A site built from exposed β-strands poses two chemical problems at once. Backbone amides and carbonyls along a strand edge need precisely placed hydrogen-bonding partners, while the hydrophobic side chains on the face of the sheet must be covered without stranding nearby charges away from water. The bacterial ribosome hibernation promoting factor presented such a site to a 63-residue minibinder. All structures and binding effects described here were predicted by computation, and none was measured.

Target sequence: MLKIRTGGQVKVVVKNFKLTAAFEKHVHSKMDSIEKTFSLTDVTITVSREKTSSTAQFLGRETHGATVKIRCSAPDAYAAVDKLRNLCKEKFARIKEKQSSKRRTAEVIPEPPKERIIKMRVSPMSRQEATDKMTSRNYNFWLFVDRESGIFTALYRKENGEMAVAHPVFDE

Starting binder sequence: SLNSKEYKKLFKFFHKQLAKQFKKQGIKPSKEKQRQITEAVVEPIIRAYKKKIIDFEIVIIFN

The predicted pose of the binder on its target:
Amino acid sequence: MLKIRTGGQVKVVVKNFKLTAAFEKHVHSKMDSIEKTFSLTDVTITVSREKTSSTAQFLGRETHGATVKIRCSAPDAYAAVDKLRNLCKEKFARIKEKQSSKRRTAEVIPEPPKERIIKMRVSPMSRQEATDKMTSRNYNFWLFVDRESGIFTALYRKENGEMAVAHPVFDE
Amino acid sequence: SLNSKEYKKLFKFFHKQLAKQFKKQGIKPSKEKQRQITEAVVEPIIRAYKKKIIDFEIVIIFN
Repeated sequence: MLKIRTGGQVKVVVKNFKLTAAFEKHVHSKMDSIEKTFSLTDVTITVSREKTSSTAQFLGRETHGATVKIRCSAPDAYAAVDKLRNLCKEKFARIKEKQSSKRRTAEVIPEPPKERIIKMRVSPMSRQEATDKMTSRNYNFWLFVDRESGIFTALYRKENGEMAVAHPVFDE
Repeated sequence: SLNSKEYKKLFKFFHKQLAKQFKKQGIKPSKEKQRQITEAVVEPIIRAYKKKIIDFEIVIIFN
């Protein structure tokens, strides 16, 4: 099923329990400071409930494109999120320290999880905006509604490397 | 509404683009899985066109 979303800096996903407004607010209150402090993008917090414990996972990207994944467990979902926040603060503070030093060896960040292959918001934008988004995500195509024409449009890269435009809907 | 000729054009286009993207990411889905994912992209586009929806999100998850 396709879901329509507007904005949102931190996405919250729950498994094996119902996402309540109170829990969602708790996650945002704990994690929004991490996003702001460390200038993160594409942050997803996943919380799973088991019989006797809960697991919380942070997945996010730094401004320089590196991916960070942090996971922890606790007796309940609220505690797991609290613990995750503390681990994220420590990890990102250490990363910021390394990035400010020119003597450090480049640290390899683990590859992103395989559970999300493509995430693309189809919305009104100019062709230049679509080009920028396609390039920044390293996608070979980008779907959007061309703001000038109002038409569903696909931007893609041809085999010769040139950018091209296709209209995946049809002529009158 | 779209006819089968137009559906086939959309399917062929997105099948090709998704295959290129999966290769770039080092993922080789089965032939049947590739077909299923392509349909999952094309169907929302057709619905959005028919209902004049201009802002939606496509998320593809590969297990």

In the starting model, the binder's first helix laid L10, F13, F14 and L18 across a target surface that included F141, L143, Y156 and P168. Binder strand residues F56, I58 and I60 formed backbone hydrogen bonds with target V122, M120 and I118, respectively. Each candidate was made from, and compared with, the best design up to that point, called the parent sequence.

## Candidate 1: F56->Y

The strand mutation F56->Y was predicted to be harmful. The phenylalanine had rested against target V122 and F152, whereas the mutant could not be placed reliably on the target. Tyrosine adds only a hydroxyl, which may have lacked a partner in these nonpolar surroundings.

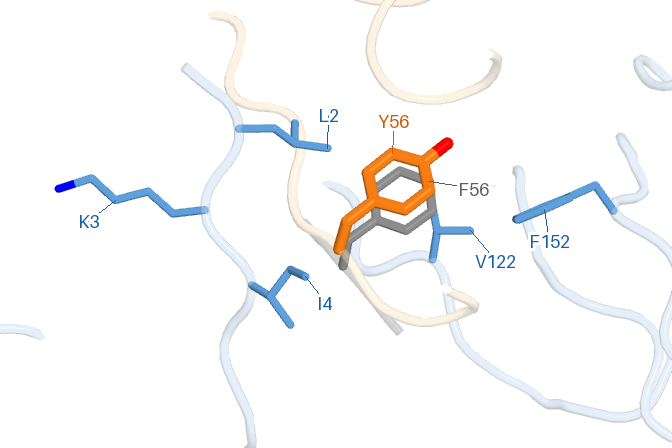
F56->Y is shown near target V122 and F152, with the old side chain gray, the new one orange and target residues blue. In every panel, a dashed line is a polar contact in that particular model; the text goes by what most predictions agree on, which may be fewer bonds.

## Candidate 2: Y7->F/L18->K/P44->E

With Y7->F/L18->K/P44->E, computed binding went down sharply, and no dependable binding arrangement emerged. Of these helical residues, only L18 had made a steady contact, with target F141. Putting a charge at that hydrophobic contact was a plausible cause, although the other mutations could have contributed.

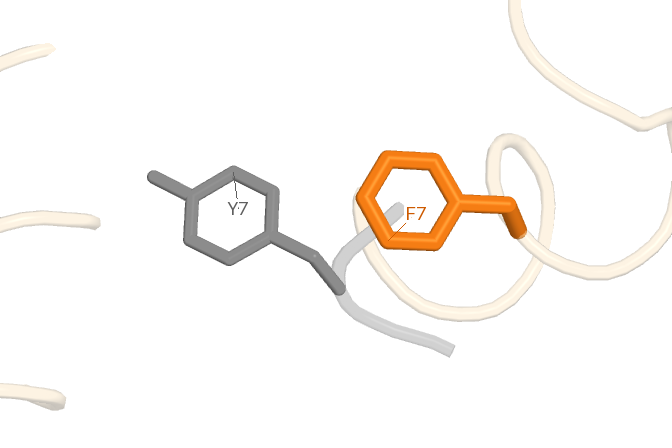
Y7->F is shown, with no target residue close enough to be drawn.

## Candidate 3: I53->F/I58->H/I60->K

I53->F/I58->H/I60->K was computed to be strongly unfavorable. Binder loop residue I53 had only grazed target F152, but I58 and I60 had paired with the target strand, and I60 had also packed against target I118. The mutant's position was uncertain. Isoleucine favors β-structure, so the polar replacements may have undermined both pairing and packing.

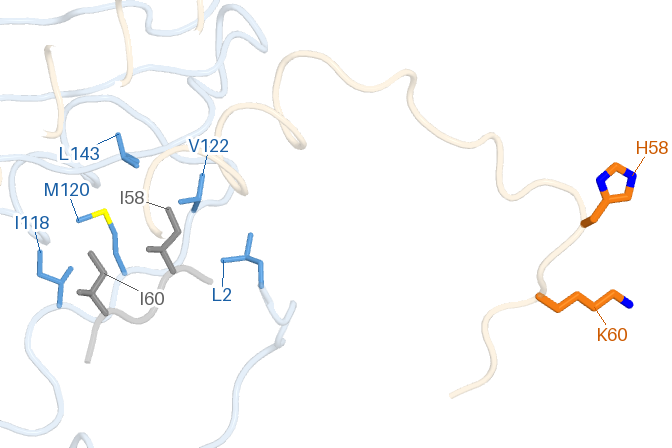
I58->H and I60->K are shown with target I118, M120, V122 and L143.

## Candidate 4: K9->E/F13->I/F56->M

The combination K9->E/F13->I/F56->M was predicted to be highly deleterious. In the parent sequence, K9 had touched target F170, F13 had covered target A154, Y156 and A166, and F56 had met target V122 and F152. No convincing complex was obtained, perhaps because helix and strand each lost a broad aromatic surface.

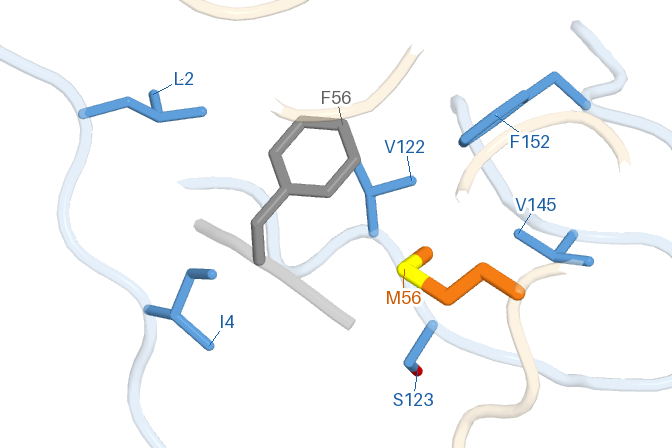
F56->M is shown among target V122, V145 and F152.

## Candidate 5: F62->L

Computed binding went up with F62->L, near the end of the binder strand. Phenylalanine had brushed target K114, E115 and I117, and leucine kept only marginal contact with E115 and I117. The binder shifted on the target, but the local contacts did not explain the gain. This candidate became the parent sequence.

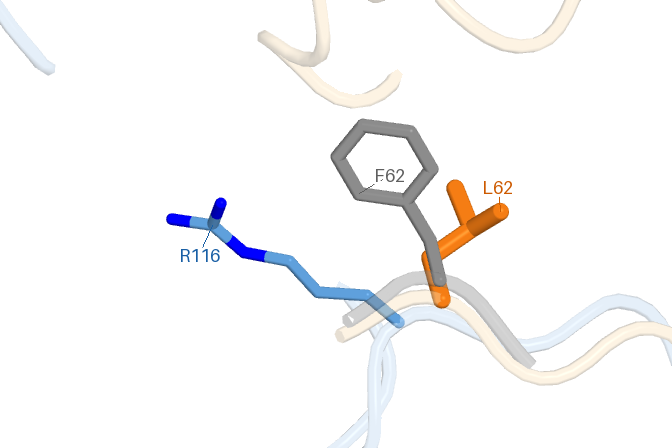
F62->L is shown beside target R116.

## Candidate 6: Y49->R

In the second helix, Y49->R was computed to be unfavorable. Tyrosine had lain against target F170 in the new parent sequence, and arginine touched both F170 and F152. A flexible, charged side chain may have suited these aromatic neighbors less well in this background, though the contacts alone gave no clear reason.

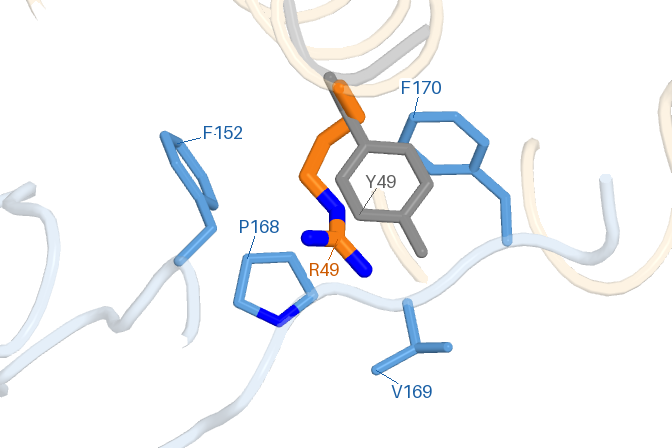
Y49->R is shown with target F152, V169 and F170.

## Candidate 7: E6->Q/I45->V/I60->L

E6->Q/I45->V/I60->L was predicted to be very harmful. Binder E6 had hydrogen-bonded to the backbone of target F170 and D171, while I45 and I60 had contacted target F152 and I118. The mutant had no well-defined placement. Shortening one isoleucine and moving the branch point of another may have spoiled a close fit, but the effects were not separated.

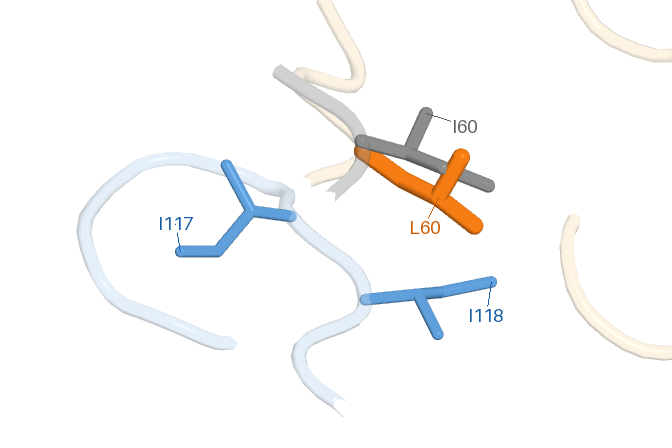
I60->L is shown next to target I117 and I118.

## Candidate 8: E57->Y

The single strand mutation E57->Y sent computed binding down steeply. Glutamate had lain against target K119, and with tyrosine the complex could not be modelled with confidence. Because target R121 was also nearby, an acidic side chain probably complemented this basic patch better than a bulky neutral ring.

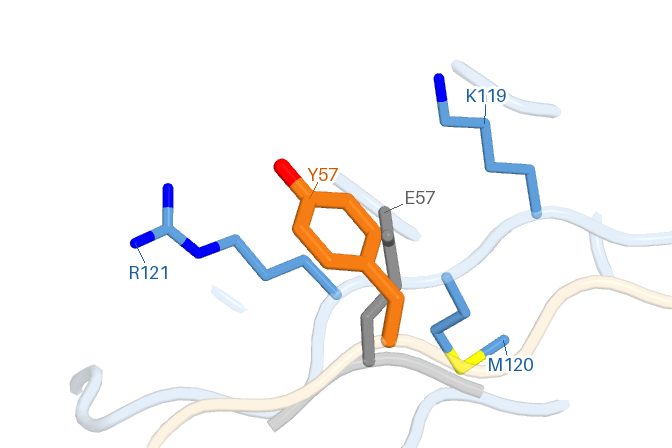
E57->Y is shown with target K119, M120 and R121.

## Candidate 9: L10->N/K20->E/F22->N

In the first helix, L10->N/K20->E/F22->N was predicted to be severely deleterious. L10 had packed against target P168 and F170, and K20 had formed a salt bridge with target E159, while F22 had no steady target partner. New contacts could not be assigned reliably. Lost hydrophobic packing, repulsion from target E159 and asparagine's poor helix propensity were all possible causes.

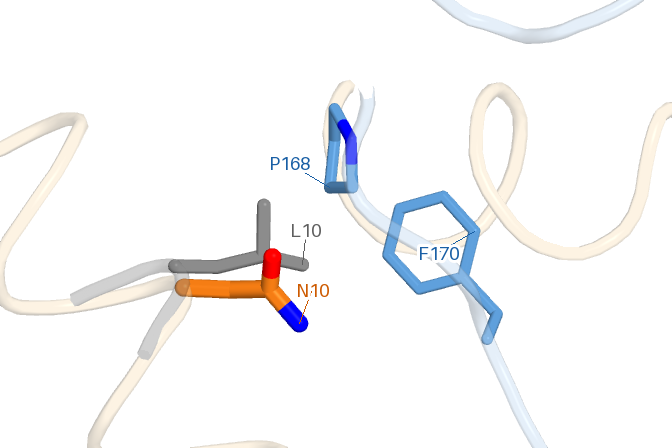
L10->N is shown beside target P168 and F170.

## Candidate 10: E6->Q/Y49->R/I54->Y

E6->Q/Y49->R/I54->Y was computed to be strongly favorable, and all three mutations entered the parent sequence. In the loop before the binder strand, I54 had touched target P124 and V145, whereas Y54 spanned V145, F152 and V169. Binder R49 hydrogen-bonded to the backbone of target F170. Q6 still touched F170 but lacked the glutamate's hydrogen bonds. As the binder shifted, F14 gained contact with target P168 and L62 with target L2, while D55 and I58 lost some packing.

The tyrosine ring's reach across a hydrophobic patch offered an attractive explanation, especially as Y49->R alone had been unfavorable. However, I54->Y was not tested alone, and the mutations may have depended on one another.

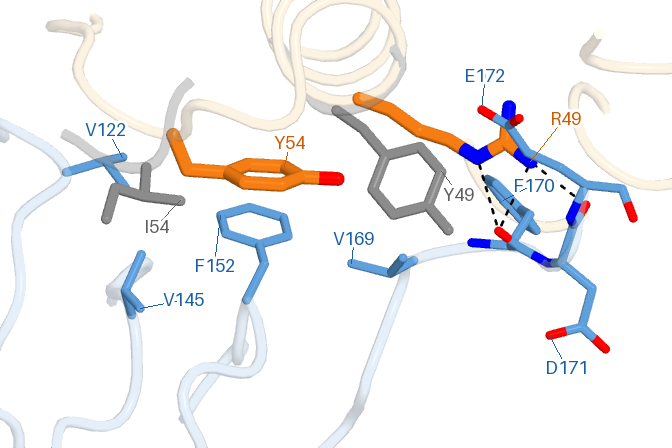
I54->Y and Y49->R are shown with target V145, F152, V169 and F170.

## Candidate 11: K24->S

K24->S, late in the first helix, was predicted to be neutral and was not retained. Lysine had hydrogen-bonded to target N138, and serine bonded to N140 instead. Binder K20 and Q21 gained hydrogen bonds to N140 while Q17 lost its own, suggesting an exchange between polar networks of similar value.

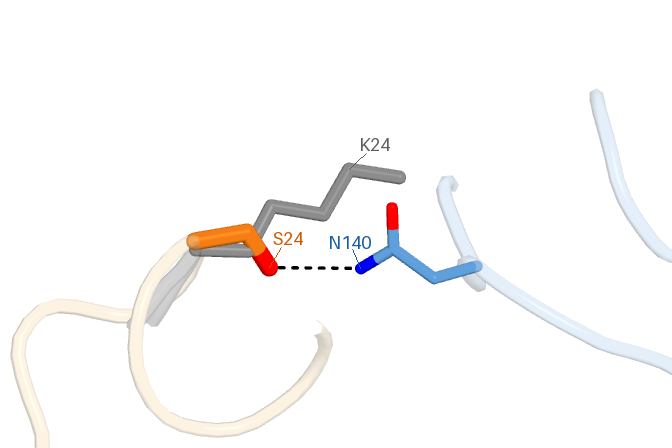
K24->S is shown beside target N140.

## Candidate 12: P44->A/R49->Y/E57->V

Computed binding went down with P44->A/R49->Y/E57->V. In a shifted complex, binder position 44 moved from target T6 to I4, and position 49 traded its hydrogen bond for packing against target F152 and F170. V57 paired with the backbone of target R5 instead of G7 and no longer touched K119. Removing the acid may again have been costly, although the other changes confounded that reading.

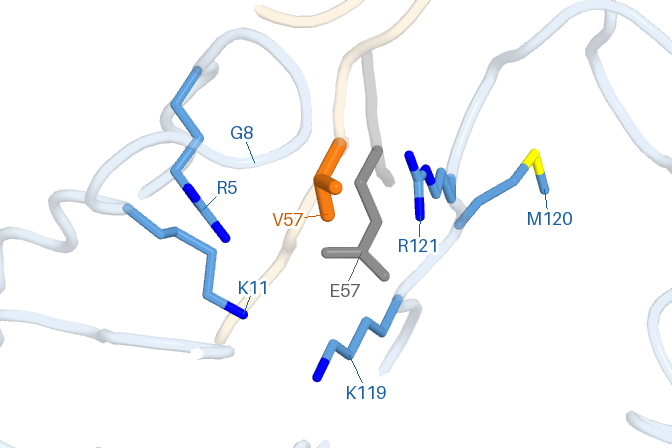
E57->V is shown with target R5, K119 and R121.

## Candidate 13: K20->F/K24->S/L62->H

The combination K20->F/K24->S/L62->H was predicted to be beneficial and became the parent sequence. Where K20 had touched target N140, F20 also reached R157, K158 and E159, whose aliphatic segments can support a ring. S24 again bonded to target N140. H62 preserved the leucine's contacts and added packing against target M1 and a hydrogen bond to its backbone.

Binder I27, P29 and K33 also engaged target L2, although Q6, F14 and Q17 lost contacts. Since K24->S alone had been neutral, the gain probably arose from F20, H62 or both.

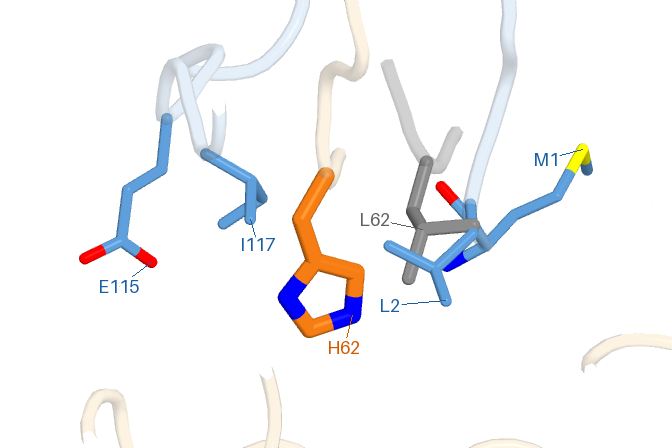
L62->H is shown with target M1, L2, E115 and I117.

## Candidate 14: Q21->A/A40->S/D55->E

Q21->A/A40->S/D55->E was computed to be highly unfavorable, leaving the binding geometry unresolved. Q21 had hydrogen-bonded to the backbone of target N140, A40 had touched target I4, and D55 had formed salt bridges with target K36 and R121. Alanine cannot make a side-chain hydrogen bond, serine adds polarity, and glutamate holds its charge farther out, so any of the three could have mattered.

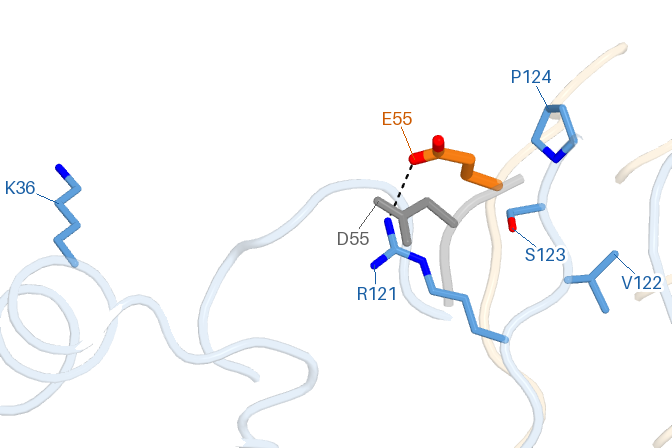
D55->E is shown near target K36, R121 and S123.

## Candidate 15: R49->K/Y54->D/I58->A

With R49->K/Y54->D/I58->A, computed binding went far down. R49 had contacted target V169, Y54 had covered the adjoining hydrophobic patch, and I58 had paired with target M120. The mutant gave no trustworthy complex. Aspartate was presumably a poor match for that patch, and alanine may have destabilized the strand.

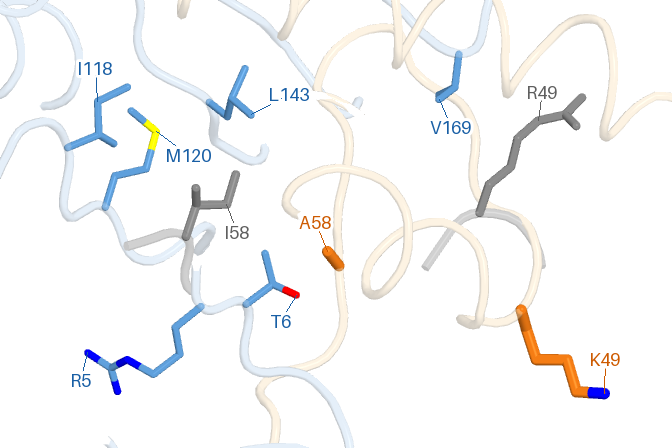
I58->A and R49->K are shown with target M120, L143 and V169.

## Candidate 16: P44->L/K51->R/Y54->L

P44->L/K51->R/Y54->L was predicted to be strongly deleterious. P44 had rested on target T6 and K51 had skimmed target Q9 and V10, but neither replacement held a steady contact. L54 touched target P124 in place of V145, F152 and V169, and the displaced binder lost contacts with target L2. This was consistent with a need for a ring at position 54, without isolating it.

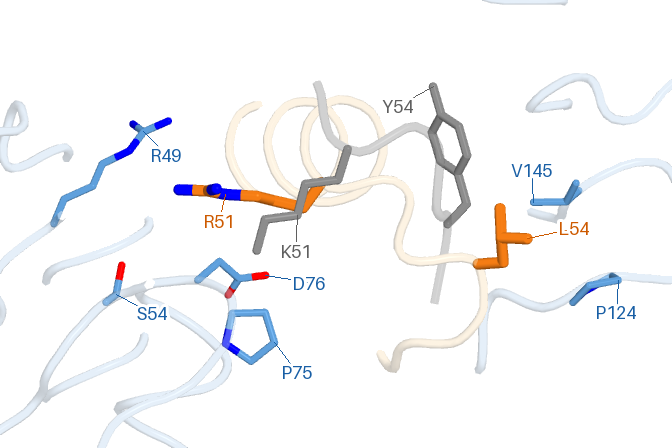
Binder mutations Y54->L and K51->R are shown with target residues including P124 and V145.

## Candidate 17: K9->G/K51->L/E57->K

K9->G/K51->L/E57->K was computed to be very unfavorable. Binder positions 9 and 51 had little or no target contact before or after. E57, by contrast, had formed a salt bridge with target R5 and a backbone hydrogen bond with G7. K57 lost both and sat close to target K119. Charge repulsion was the likeliest explanation, though glycine may also have weakened the first helix.

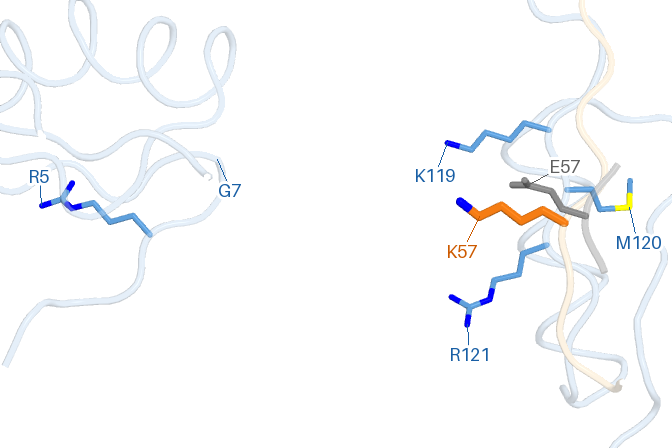
E57->K is shown with target R5, G7, K119 and R121.

## What the predictions favored

The best design was candidate 13, whose computed binding was far above that of the start. It differed from the starting sequence by E6->Q/K20->F/K24->S/Y49->R/I54->Y/F62->H.

Final binder sequence: SLNSKQYKKLFKFFHKQLAFQFKSQGIKPSKEKQRQITEAVVEPIIRARKKKIYDFEIVIIHN

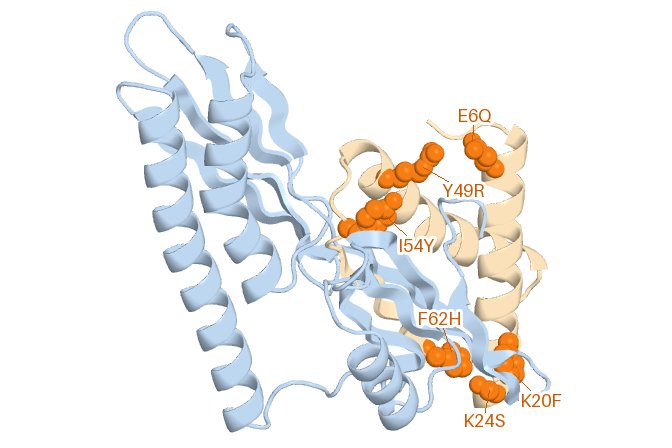
The final complex is shown with the target pale blue, the binder pale orange and side chains that differ from the start as orange spheres.

In this confidently modelled interface, binder residues 56 to 63 paired with target segment E115 to V122 on one side and M1 to G7 on the other. The predictions favored keeping phenylalanine at 56, where even an added hydroxyl was unfavorable, and glutamate at 57, facing target R5, K119 and R121. Every candidate that replaced this acid fared worse. Combined mutations gave less direct support for β-branched hydrophobic residues at 58 and 60, and for aspartate at 55, near target K36 and R121.

Around the strand, the favored designs covered the target's nonpolar surface with L10, F13, F14, L18 and I45, and placed tyrosine at 54 against target V145, F152 and V169. Binder Q21 supplied a hydrogen bond to the backbone of target N140. The margins allowed more variation: binder position 24 accepted lysine or serine, phenylalanine at 20 and histidine at 62 accompanied a gain, and arginine at 49 was carried forward only in combination. The predictions argued against charged or polar replacements at hydrophobic contacts, loss of the aromatic rings at 13, 54 and 56, and a positive charge opposite the target's basic patch.